Biochemist: The target is an oxidoreductase from Propionibacteriaceae. The site combines several strands, neighbouring loops and a helical stretch rich in arginine and lysine.

Target sequence: MGWFGRRKKQAQLAREAELVPDAVRDHLNDFVGTRRGVEAWVEQPTSFNPPSILLVAADGESTRRGLPSADYGYQFADEHNLPCYDAGVVPYPRRMREYGLRTKRAAKGDQAASAN

Starting design, a 92-residue minibinder: NGPVTVNIWIMEPEDKDEKGNIRYHFGVSLDRDGEIVELDLEGTFEVDLKRKITRIEVLLEDLTEEDFEDLKKFDIPVEIKGDIVIIDFPEN

Predicted complex (target, then binder):
Amino acid sequence: MGWFGRRKKQAQLAREAELVPDAVRDHLNDFVGTRRGVEAWVEQPTSFNPPSILLVAADGESTRRGLPSADYGYQFADEHNLPCYDAGVVPYPRRMREYGLRTKRAAKGDQAASAN
Amino acid sequence: NGPVTVNIWIMEPEDKDEKGNIRYHFGVSLDRDGEIVELDLEGTFEVDLKRKITRIEVLLEDLTEEDFEDLKKFDIPVEIKGDIVIIDFPEN
Repeated sequence: MGWFGRRKKQAQLAREAELVPDAVRDHLNDFVGTRRGVEAWVEQPTSFNPPSILLVAADGESTRRGLPSADYGYQFADEHNLPCYDAGVVPYPRRMREYGLRTKRAAKGDQAASAN
Repeated sequence: NGPVTVNIWIMEPEDKDEKGNIRYHFGVSLDRDGEIVELDLEGTFEVDLKRKITRIEVLLEDLTEEDFEDLKKFDIPVEIKGDIVIIDFPEN
């Protein structure tokens, strides 16, 4: 990418960053900063969704936020030194589904204990 | 209360249920005035003429009390019909 192309892309990303609510940026930063082994999946827009980033920690805990572009997502991962994948190419990690099932099972156990 | 923004990600489909229907794993986010709740659902879905997911059917046994509380908090209509729960998402 030439010098003018890189400058144009950086200007676009800077404009997009202004569109990201502080709460979204703070949430993503907090997730990366407080969990171990975070990896990122960048999700292209579909007829159902805007572009987004899915962060998955080593234990499988995950969070997702809509973004102004997929390029913003790749830049976020690069700035935080995260392994980053295209969700259209790389399957979501199995640990994420296992975490979800484990947490639902635990919640169901707590409901049963409370209800008698 | 402001409008609710609903986003639904269809993740890899699960194996078929006992009746042979394909079930899907959904990531769902509900956003009202910057308060965001994320749900993890499994079931079948319906789309409207604009190919937007408007309705998800899940097993009652697969929903937690927290899932119901979150849906109620964001005013998402639910209907319990025997052992299934029908969740109707507002159009965006």

Structural biologist: The structures, and whether each mutation strengthens or weakens binding, are computed predictions with no measurement behind them. Each variant is made from the running best and compared with it, beginning with the starting design.

Biochemist: What does E38→T do, in the binder's third strand?

Structural biologist: That variant is expected to be a much weaker binder. E38 rests against the target's T63, hydrogen-bonds to it and to the backbone of target R64, and forms a salt bridge with target R65. Threonine is shorter and uncharged, so it probably cannot maintain this network. No reliable bound arrangement emerges, and E38 stays.

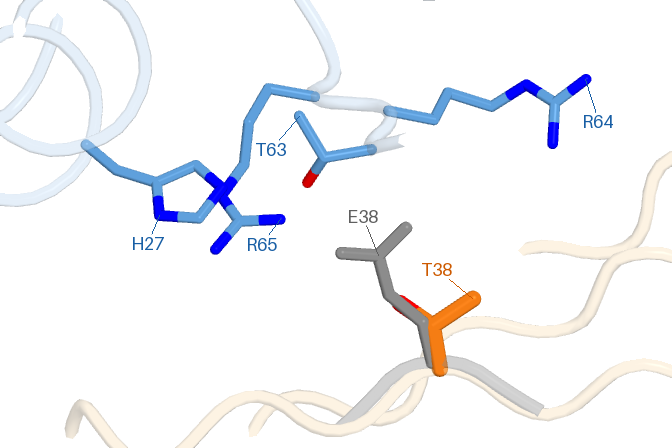
E38→T laid onto the earlier design's pose, with the old side chain gray, the new one orange, and target residues H27, T63, R64 and R65 blue. Each close-up shows one of several predicted models, with close polar atoms joined by dashes; the text goes by what most predictions agree on, which may be fewer bonds.

Biochemist: And E12→V, in the first strand?

Structural biologist: A weaker binder is expected, so it is not kept. E12 only grazes the target's P91, and valine finds no lasting contact. Elsewhere, the salt bridge between binder D40 and target R97 disappears. The effect may be indirect, since the local contacts explain little.

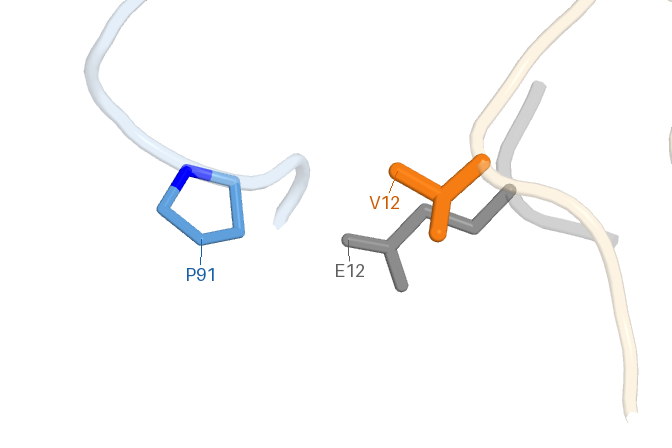
E12→V beside target residue P91.

Biochemist: What about W9→Q, on the same strand?

Structural biologist: Predicted binding is far weaker. W9 hydrogen-bonds to the target's E43 and S52 and lies against its N49, S52 and R64. Glutamine can form hydrogen bonds too, but lacks the broad aromatic surface that presumably seats tryptophan here. The variant cannot be placed on the target with confidence, and W9 remains.

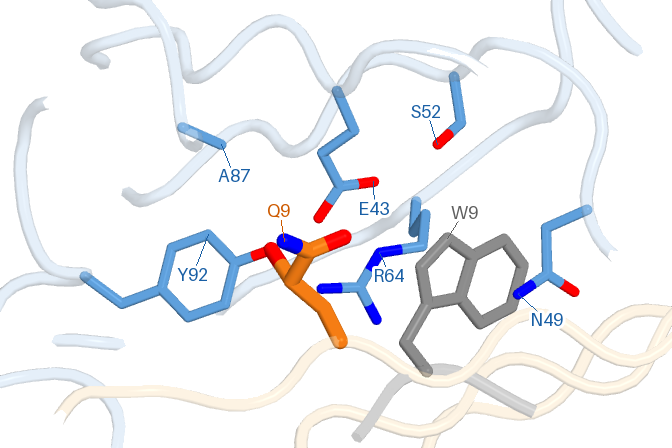
W9→Q among target residues E43, N49, S52, R64, A87 and Y92.

Biochemist: How does E38→G fare?

Structural biologist: It is expected to be a much weaker binder and is set aside. Glycine has no side chain to offer the target's T63, R64 and R65, and the modelled complex becomes uncertain. Its flexibility may also loosen the strand.

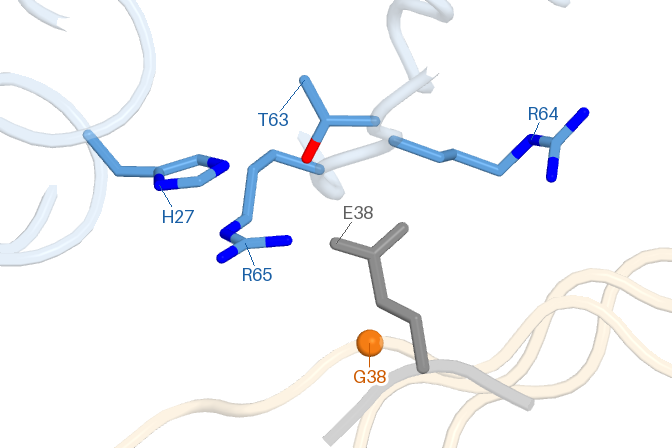
E38→G with target residues H27, T63, R64 and R65.

Biochemist: What happens with K52→Y, in the fourth strand?

Structural biologist: Binding is expected to be about the same. Lysine and tyrosine both merely brush the target's S47 and F48, so the aromatic ring adds no real packing. The running best keeps K52.

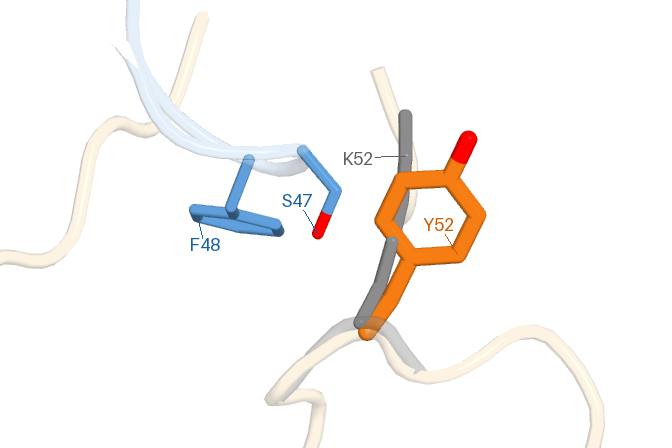
K52→Y near target residues S47 and F48.

Biochemist: And L60→F, in the loop after that strand?

Structural biologist: This one is predicted to be a weaker binder and is dropped. Either side chain makes only glancing contact with the target's K108, so the contacts do not explain the difference.

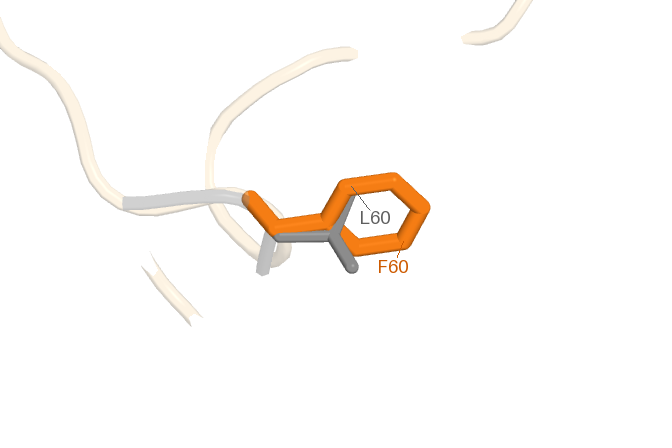
L60→F, with no target residue close enough to be drawn.

Biochemist: What does N7→V do, in the first strand?

Structural biologist: The expectation is a much weaker binder. N7 lightly touches the target's loop at F48, N49 and P50, whereas the valine variant has no dependable placement. A polar amide may suit this spot better than a branched hydrocarbon, though such light contacts hardly account for so large an effect. N7 stays.

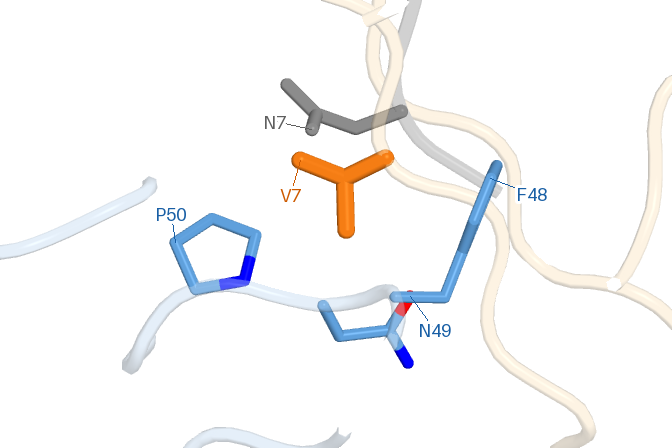
N7→V beside target residues F48, N49 and P50.

Biochemist: How about R51→M, in the loop before the fourth strand?

Structural biologist: It is expected to bind far more weakly and is not carried forward. Methionine skims the target's S47 and F48 just as arginine does. Binder D40 loses its salt bridge to target R97, but nothing at the mutated position shows why, and that loss need not be the cause.

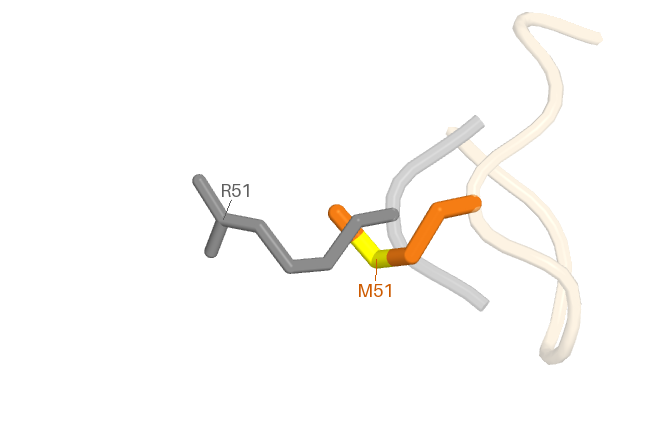
R51→M, with no target residue near enough to show.

Biochemist: What comes of K52→T?

Structural biologist: A weaker binder is predicted. Threonine actually packs against the target's F48, which lysine only brushes, so a closer contact is no guarantee of improvement. The contacts leave this result unexplained, and K52 is retained.

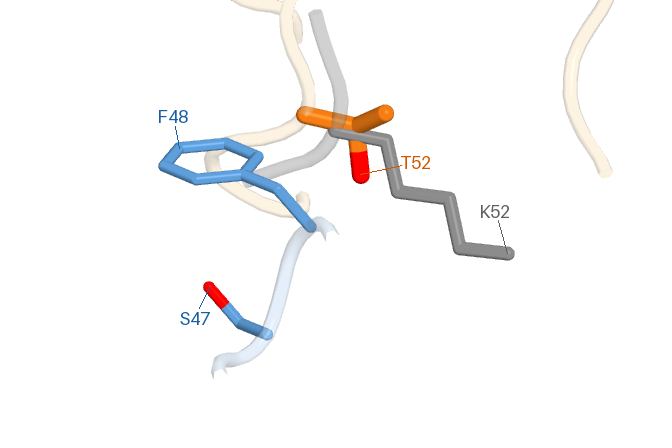
K52→T next to target residues S47 and F48.

Biochemist: And D40→Q, in the third strand?

Structural biologist: That is expected to be a far weaker binder. D40 forms a salt bridge with the target's R97, and its backbone hydrogen-bonds to target K104. With glutamine, no convincing complex is predicted. Removing a negative charge beside this basic helix may matter, as may the longer side chain. D40 stays.

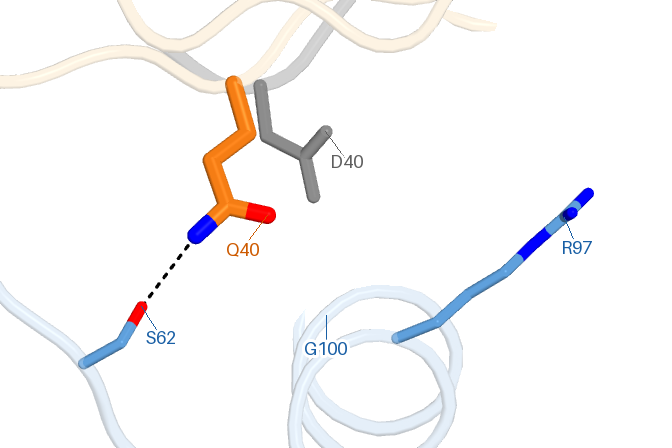
D40→Q with target residues S62, R97 and G100.

Biochemist: What about L63→K, in the loop leading into the binder's helix?

Structural biologist: Much weaker binding is expected. L63 hydrogen-bonds through its backbone to the target's K108, and the lysine variant has no trustworthy bound position. Leucine may help hold the loop in shape, while lysine would bring positive charge near target K104 and K108. The starting design is still the running best.

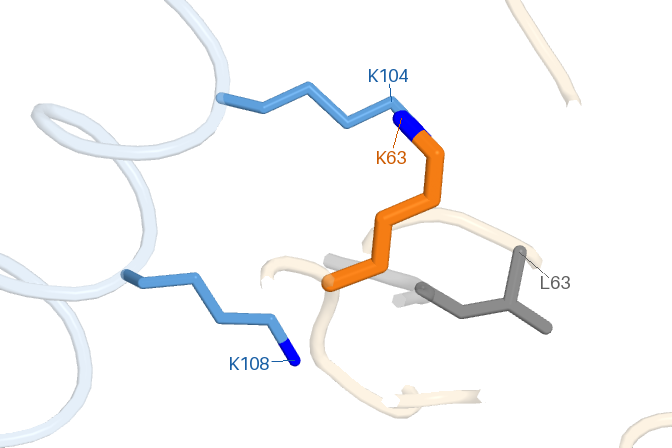
L63→K laid onto the earlier design's pose, with target residues K104 and K108.

Biochemist: How does S29→N fare, in the second strand?

Structural biologist: It is expected to be a much stronger binder. Serine has no steady contact with the target, but asparagine hydrogen-bonds to the backbone of target R64, which binder E38 also engages. The longer side chain plausibly spans a gap that serine cannot. Elsewhere, binder I8 gains a backbone-to-backbone hydrogen bond with target F48, suggesting a better seating overall. This variant becomes the running best.

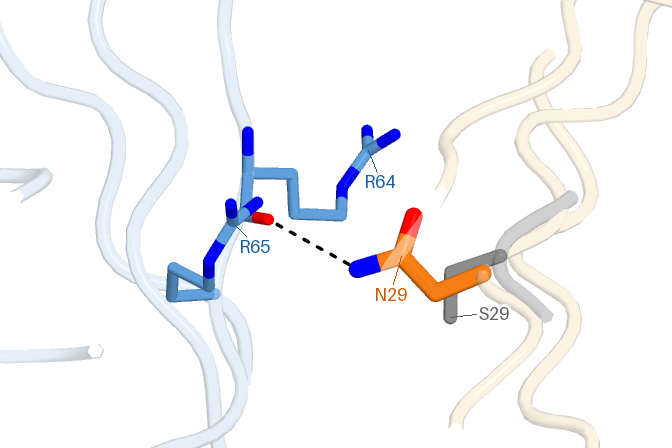
S29→N beside target residues R64 and R65.

Biochemist: With N29 in place, what does E65→D do in the binder's helix?

Structural biologist: Predicted binding is essentially unchanged. Both residues lie against the target's Q111 and hydrogen-bond to it through their backbone. Aspartate adds a side-chain hydrogen bond to that glutamine, perhaps worth little where water can compete for it. The running best keeps E65.

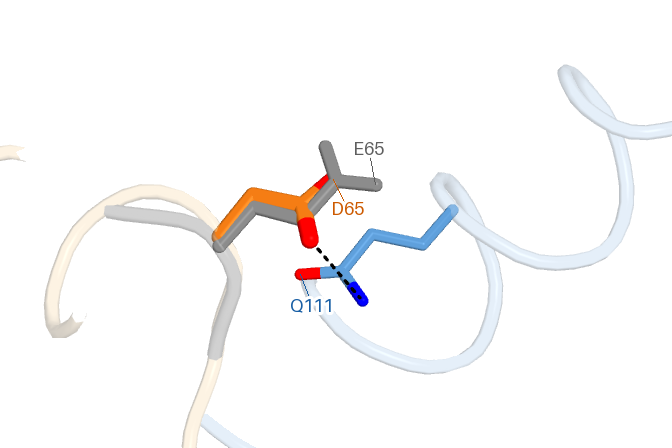
E65→D next to target residue Q111.

Biochemist: And F45→I, in the third strand?

Structural biologist: A stronger binder is expected. F45 makes no consistent target contact, whereas isoleucine packs against the target's F48, and binder I8 and T54 now do too. The smaller, branched side chain suits a strand and may let these residues close around the target's ring. At target R97, binder H25 loses its hydrogen bond and packing and binder D40 loses its salt bridge, so that bridge appears dispensable here. The running best now carries S29→N + F45→I.

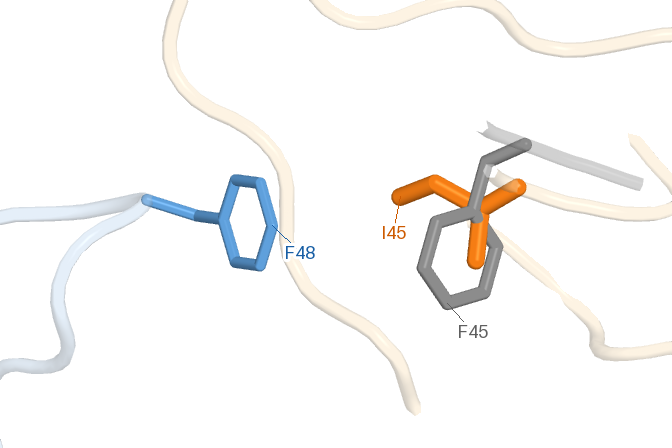
F45→I with target residue F48.

Biochemist: What does E38→A do on that background?

Structural biologist: The variant is expected to be a much weaker binder, and E38 is kept. Glutamate still ties together the target's T63, R64 and R65 in the running best, but with alanine no reliable complex emerges. Like threonine and glycine, alanine lacks both reach and charge, so these variants cannot tell us which matters more.

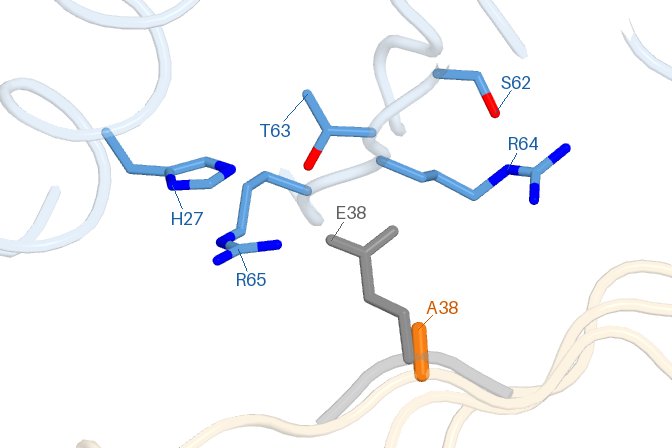
E38→A laid onto the earlier design's pose, with target residues H27, S62, T63, R64 and R65.

Biochemist: What about E14→L, in the first strand?

Structural biologist: It is predicted to be a stronger binder and becomes the running best. E14 forms a salt bridge with the target's R97, and leucine packs against that arginine instead. Binder H25 regains its packing there, and binder M11 gains packing against target M96. Arginine has a long hydrocarbon stem, and binder E42 still pairs with its charge, so nonpolar cover may be worth more than another acid.

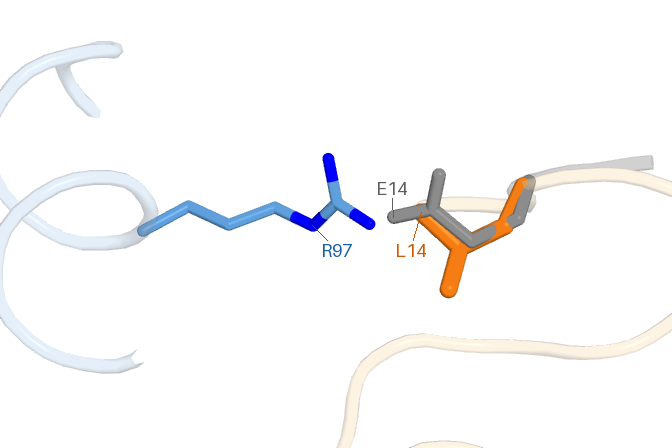
E14→L beside target residue R97.

Biochemist: Which design comes out best overall?

Structural biologist: The one carrying E14→L + S29→N + F45→I, which is expected to be a much stronger binder than the start and has a confidently predicted interface.

Its sequence: NGPVTVNIWIMEPLDKDEKGNIRYHFGVNLDRDGEIVELDLEGTIEVDLKRKITRIEVLLEDLTEEDFEDLKKFDIPVEIKGDIVIIDFPEN

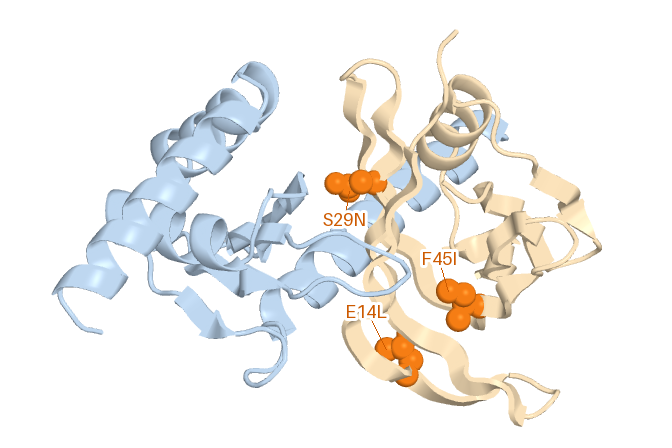
The whole final complex, with the target pale blue, the binder pale orange, and the side chains changed by E14→L + S29→N + F45→I as orange spheres.

Biochemist: So what does this target want from a binder?

Structural biologist: Along the target's strands, the predictions favor a large aromatic that can hydrogen-bond, binder W9, and polar side chains long enough to engage target T63 to R65, namely the binder's acidic E38 and the amide of its N29. Around target F48 they favor compact, branched side chains, supplied by binder I8, I10, I45, V47 and T54.

At the target's basic helix, they favor packing mixed with negative charge. Binder L14 and H25 cover target R97 while binder E42 pairs with it, and binder M11 lies against target Y92 and M96. Binder D67 pairs with target K104, and the backbone of binder D40, D62, L63 and E65 hydrogen-bonds along target K104, K108 and Q111.

The predictions argue against small neutral residues at binder position 38, glutamine at 9 or 40, and lysine at 63. They also favor keeping the binder's N7, E12, R51, K52 and L60, because even a residue that hardly meets the target can be costly to replace.